Engineer: The target is an archaeal DUF296 domain-containing protein: MMHKKEGNMVFAKFDKGEDLFESILKLLDIYGIRGGTVLSGIGMLRDFEIGYFNGKEYEKKFVERNHELVALHGSISEDEPRLHLHAGLAGPDHVIIGGHLFGGKVDPLLEITIVVSSFPMKRVYNDKTNLKELSF

The starting binder is a nanobody, numbered sequentially along its chain: QVQLQESGGGLVQAGGSLRLSCAASGSISNIYYMDWDRQAPGKQRELVATILSSGSTLYADSVKGRFTISRDNAKNTVYLQMNSLKPEDTAVYYCNAFSAGEGESYKRYWGQGTQVTVSS

Predicted complex (target, then binder):
């Protein structure tokens, strides 16, 4: 990967074969990021897993073939889960599938922009939703 | 449940070379990336080099072109080749591993460190 920070923005390019979650987590480590937003992600992902929350659990789908990453957004916290990402992914038929993103590998590239907050962001479990919710 | 053991530190003259080794054992299948960090007396610990699960590498600017991180998957060992050593490289060098856990729970494991001393 290549990466650079300017002001409160981190710009990165991930290379083929790099794990998306690992690569973002490495950037959080490098820059001491305790909170922020994945503002934009474009490129392609393969071997990705997306889910739909049905109120109790995630209904997951695994996709082996690389898809065009037409949207990547989410929140970053210092608490687990560190990353809450949603993606839109287009196949060769240009149909977009998407949802909560659980993982994926970069193929052939991915370009990402992260906005870094000056304050920490947390995840706090909410018994009413059964989710760890963003807090700050 | 990841144990890390560093070796290969010592005393070396400026301009010399050392090779550090970090042997990993335990639940190593969940490791994302491994780092070499260093800490000089009275200074903050700093990142030196990273090797990602893909084999991609990252370096601190202060060591680029002089240091090389590599991995032997058969031995579960990460190396730091340190060339053109300077007195400013004198520090305790720490191996560490960043591991994926269940449910996006992540954990970092540290070795005990190995002393590198570069005399002028």

Where does it sit?

Analyst: On the target's helix carrying E22, L25, K26 and D29, reaching out to M1, E18 and the loop around E80. All structures and binding effects here are computed, with no experimental measurement behind them.

Engineer: What does Y32F+S53N+Y106W do to the binder?

Analyst: It is predicted to weaken binding sharply, leaving no reliable pose. In the baseline, binder Y32 rests on target E22 and L25, S53 hydrogen-bonds to E22, and Y106 lies against L25, E80 and R82. The larger asparagine or tryptophan may not fit, but their effects can't be separated.

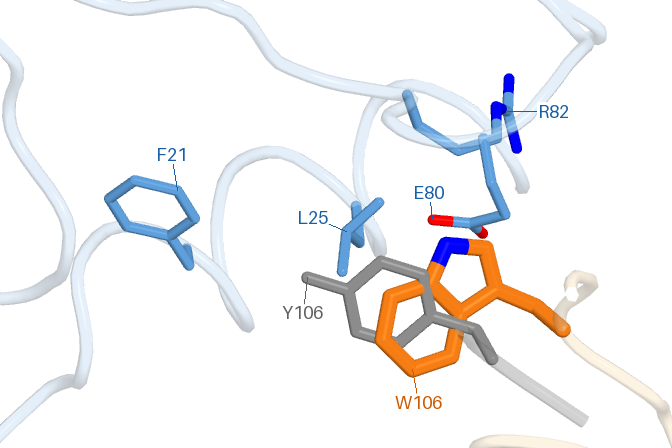
Y106W near target L25, E80 and R82, with the old side chain gray, the new one orange and target residues blue. These views use one predicted model apiece and draw its polar contacts as dashes; the description keeps to bonds found in a majority of the models.

Engineer: And S105T, in CDR3?

Analyst: The modelled interface improves. Serine only grazes target E80, whereas threonine packs against it, probably through its added methyl group. This design becomes the baseline.

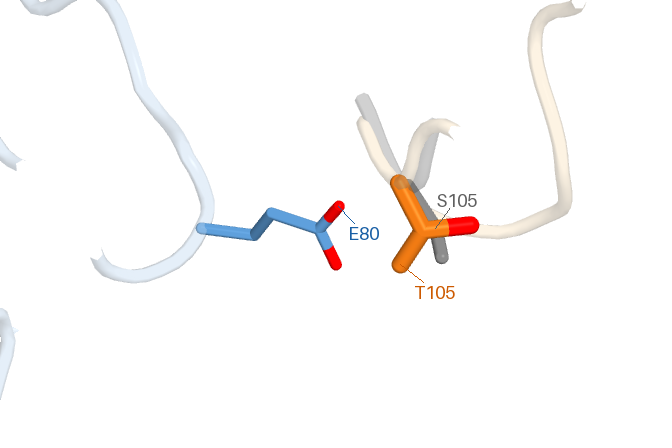
S105T beside target E80.

Engineer: How about L52I, in CDR2?

Analyst: The modelled interaction gets much weaker, with no dependable placement. Binder L52 lies against target E22 and K26, whose side chains have greasy stems. Isoleucine is just as hydrophobic but branches nearer the backbone, so shape seems to matter. L52 stays.

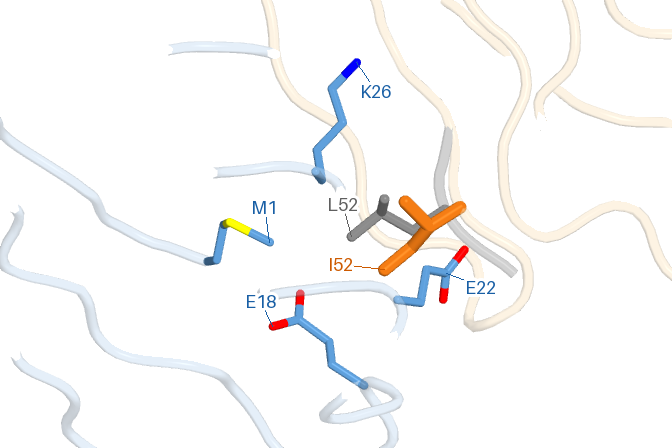
L52I overlaid on the baseline pose, near target E22 and K26.

Engineer: What about D35K+L52Y+Y106R?

Analyst: That is expected to hurt badly, and the pose becomes uncertain. Binder D35 forms a salt bridge with target K26, which lysine would turn into repulsion. The design also enlarges L52 and replaces the ring on target L25 with a charge, so there are several suspects.

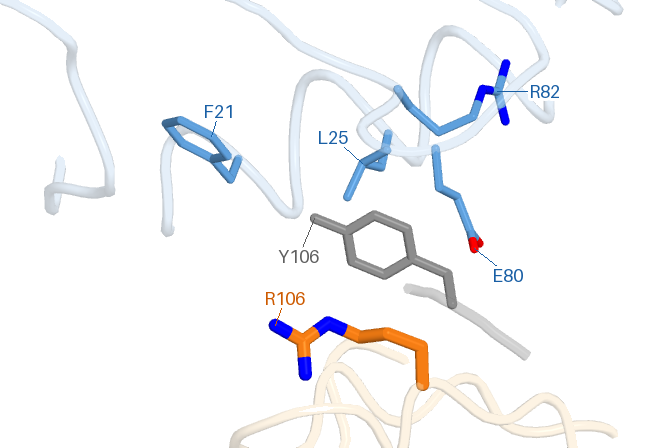
Y106R overlaid on the baseline pose, near target L25, E80 and R82.

Engineer: How does Y32F+S56T+F98L fare?

Analyst: It is predicted to strengthen binding. The mutated residues keep their partners: F32 on target E22 and L25, T56 hydrogen-bonded to E18, and L98 on L25. Elsewhere, binder E104 gains a hydrogen bond to target H100 and packing on F102, and binder Y33 settles against E22. Y33 loses its hydrogen bond to D29, and Y106 leaves R82. No single mutation can take the credit, and all three enter the baseline.

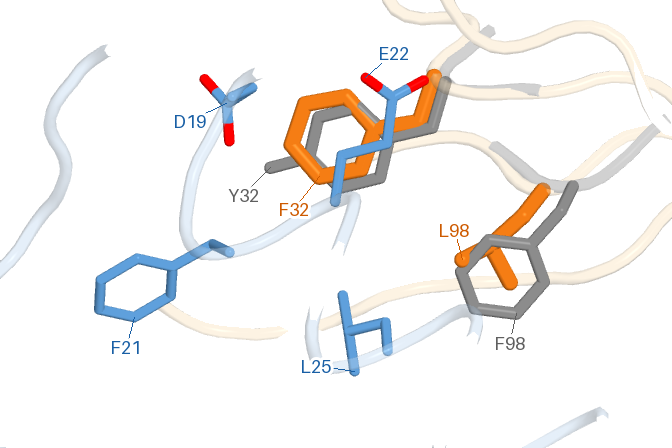
Y32F and F98L near target E22 and L25.

Engineer: What happens with D35T+S54D+L58E+R108I?

Analyst: The modelled interface deteriorates severely, with no convincing pose. Two salt bridges are removed, binder D35 to target K26 and binder R108 to target D29. New acids also land where the binder touches target E18 and M1. Poor charge matching is a plausible cause.

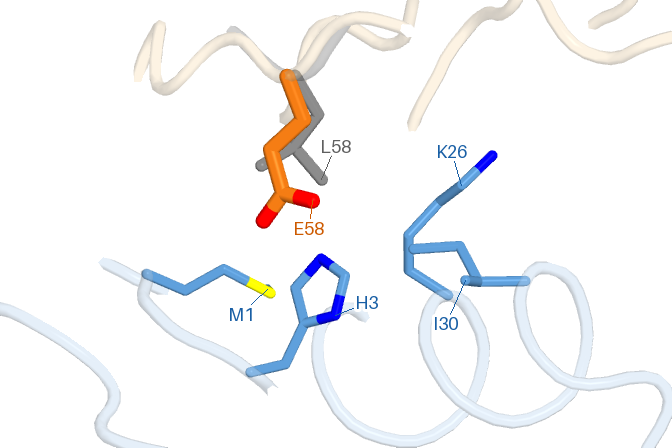
L58E overlaid on the baseline pose, near target M1 and K26.

Engineer: And L58R+L98P+T105D?

Analyst: Predicted binding is far weaker, and the nanobody sits differently. R58 gives up target M1 for a salt bridge with D47, close to the like-charged R46. P98 loses L25 and only brushes D19. D105 pairs with R82 but lies near the acidic E80. The new salt bridges apparently don't make up for the original fit.

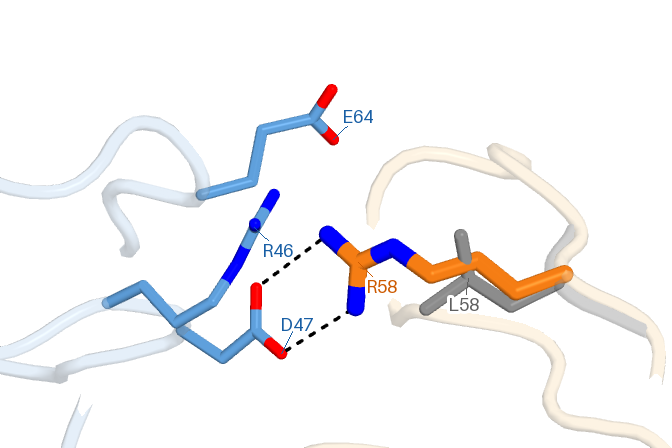
L58R near target R46 and D47, with the old binder overlaid on the new pose.

Engineer: What does Y33W do, in CDR1?

Analyst: It is expected to hurt considerably. Tyrosine packs on target E22 and K26, and its backbone hydrogen-bonds to E22. Tryptophan spreads onto L25 and D29 too, but that hydrogen bond goes, as does binder L98's contact with L25. The bigger ring may unsettle the fit in this setting, so the baseline keeps Y33.

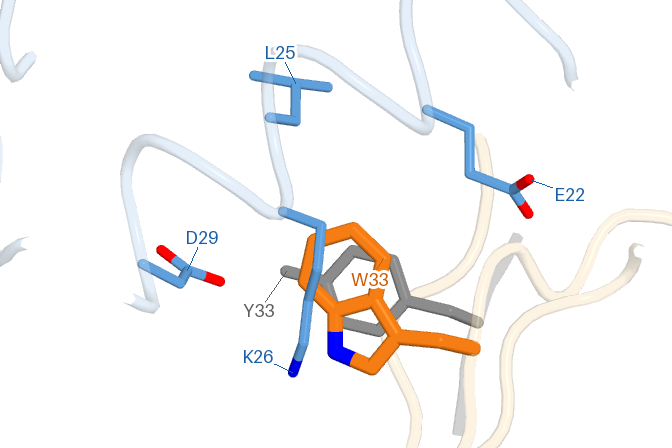
Y33W against target E22, L25, K26 and D29.

Engineer: How about F32I+D35E+L98I?

Analyst: The modelled interaction weakens greatly, and no trustworthy pose emerges. These look conservative, yet they reshape two binder residues covering target L25 and lengthen the acid that pairs with K26. Any of them could spoil the geometry.

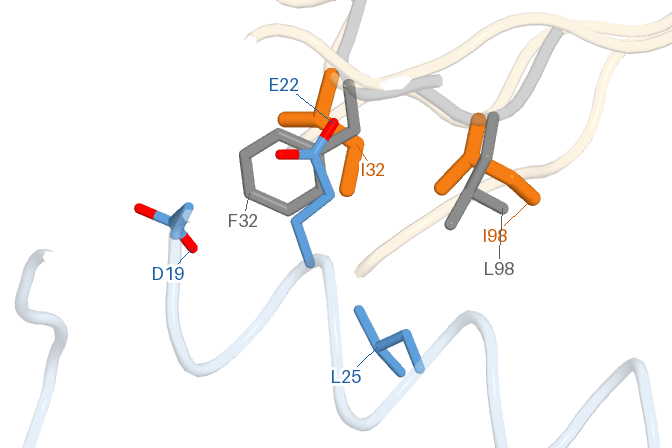
F32I and L98I near target E22 and L25.

Engineer: What about L52K?

Analyst: It is predicted to weaken binding drastically, again without a settled pose. Lysine might pair with target E22, but it would also approach K26 and give up leucine's compact packing. Together with L52I, this suggests a need for leucine's particular shape.

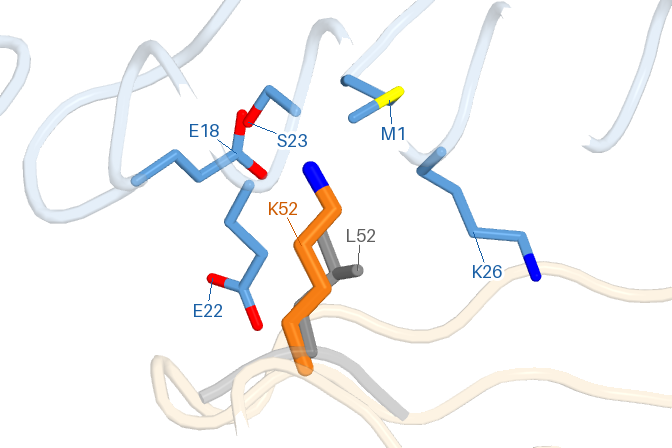
L52K overlaid on the baseline pose, near target E22 and K26.

Engineer: And S54R+E104M+T105S?

Analyst: The modelled interface deteriorates markedly. R54 touches target G17 instead of E18, while binder T56 stops packing on E18 and L58 leaves M1. M104 keeps target F102 and reaches F21, but can't make the side-chain hydrogen bond to H100. S105 still touches E80. A loosened CDR2 may contribute, though no mutation is isolated.

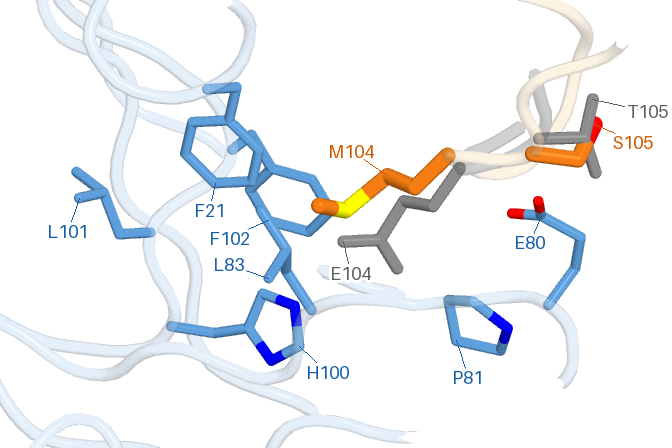
E104M and T105S near target F21, E80, H100 and F102.

Engineer: How does L52F+L98I+R108F come out?

Analyst: Much weaker in the model, with no clear placement. Phenylalanine at 108 can't form the salt bridge with target D29, another ring replaces the sensitive L52, and isoleucine reshapes the residue on target L25.

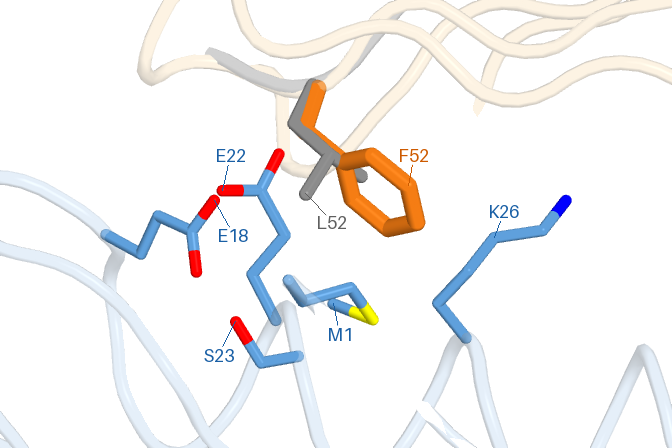
L52F overlaid on the baseline pose, near target E22 and K26.

Engineer: What about F32W+T56S+T105V?

Analyst: That is expected to hurt a great deal, and the pose is unresolved. Tryptophan may crowd target E22 and L25, while valine removes a hydroxyl beside E80. Serine at 56 already hydrogen-bonds to target E18 in the starting design, making it a less likely cause.

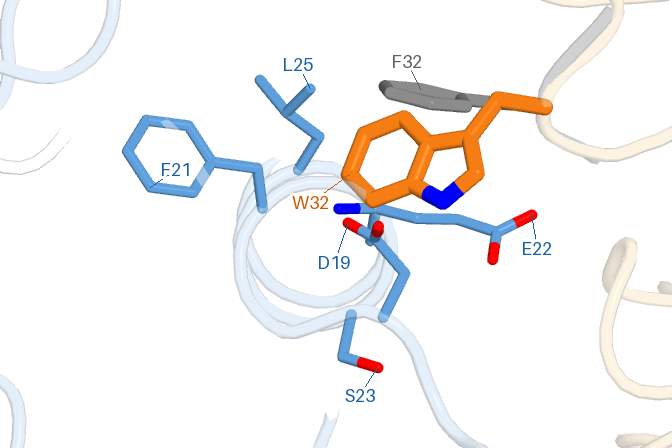
F32W overlaid on the baseline pose, near target E22 and L25.

Engineer: And T50I+S53G+L58Y+Y106F?

Analyst: Predicted binding falls steeply, with no credible pose. Binder T50 and S53 lose the hydroxyls available for hydrogen bonds to target K26 and E22. The residues on target M1 and L25 change too, so this says little about Y106F alone.

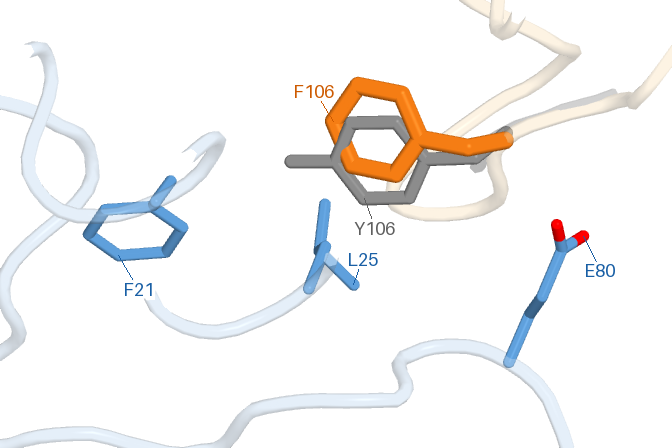
Y106F overlaid on the baseline pose, near target F21, L25 and E80.

Engineer: What does Y33W+S99Q+E104Q+R108K do?

Analyst: The modelled interaction gets stronger. W33 covers target E22, L25, K26 and D29, this time keeping the backbone hydrogen bond to E22. Q104 moves from target H100 and F102 to pack on F21, P81 and L83, hydrogen-bonding to L83's backbone. K108 preserves the salt bridge with D29, and position 99 still has no steady contact. Binder L98 and T105 lose their packing on L25 and E80. Since Y33W alone is predicted to hurt, its companions seem to accommodate or outweigh it. All four join the baseline.

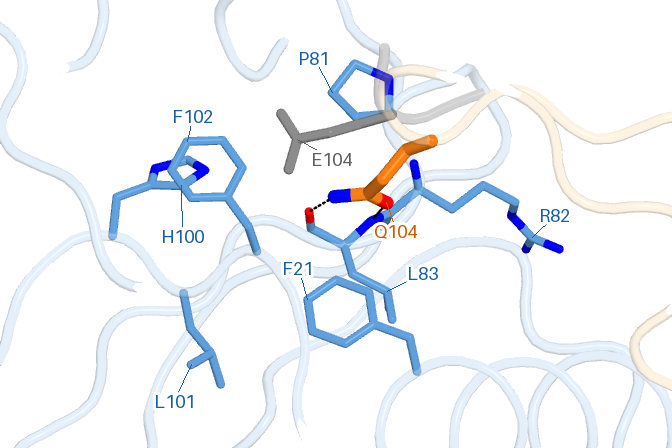
E104Q among target F21, P81, L83, H100 and F102.

Engineer: How about F32G+L52P+T105I?

Analyst: The modelled interface deteriorates heavily, leaving no reliable pose. Glycine removes the ring on target E22 and L25, and proline replaces L52 while constraining the backbone. Binder T105 now only skims target E80, so the other two mutations are likelier causes.

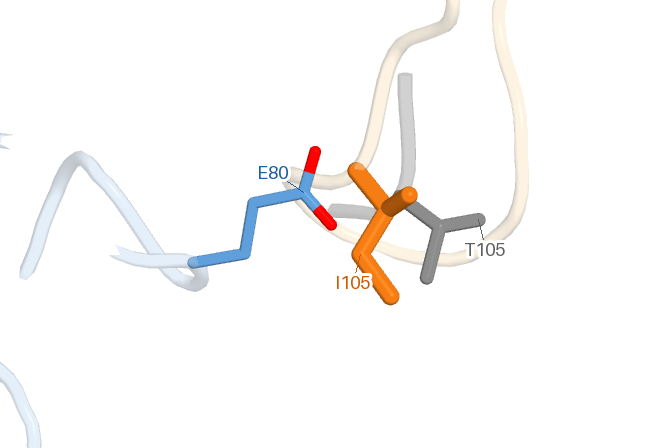
T105I overlaid on the baseline pose, beside target E80.

Engineer: Which design is best overall?

Analyst: The one carrying Y32F+Y33W+S56T+F98L+S99Q+E104Q+S105T+R108K. Its interface is confidently modelled, and it is predicted to bind far better than the start: QVQLQESGGGLVQAGGSLRLSCAASGSISNIFWMDWDRQAPGKQRELVATILSSGTTLYADSVKGRFTISRDNAKNTVYLQMNSLKPEDTAVYYCNALQAGEGQTYKKYWGQGTQVTVSS

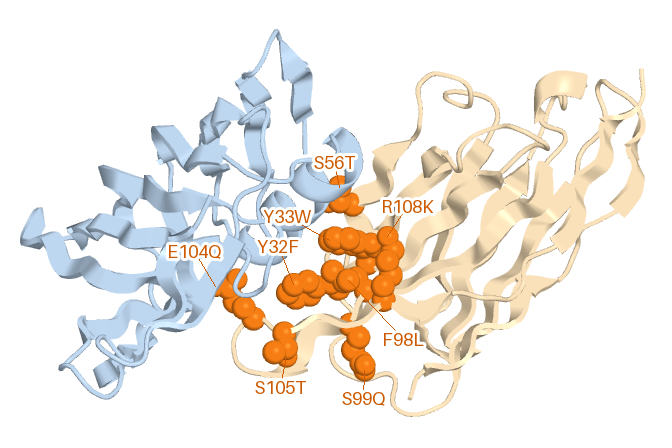
The final complex, target pale blue and binder pale orange, with side chains that differ from the start as orange spheres.

Engineer: So what does this target want from a binder?

Analyst: The predictions favor covering its helix with aromatic rings at binder 32, 33 and 106, and leucine at 52 against target E22 and K26. Around that packing they favor matched charges: aspartate at 35 for target K26, and lysine or arginine at 108 for D29. Small hydroxyl side chains at binder 50, 53 and 56 suit target K26, E22 and E18. At the edges, binder L58 covers target M1, and Q104 reaches F21, P81 and L83.

They argue most directly against replacing L52 or introducing W33 by itself. Designs that remove the salt bridges or add charges to CDR2 also fare poorly in the model, though that evidence comes mostly from combined mutations.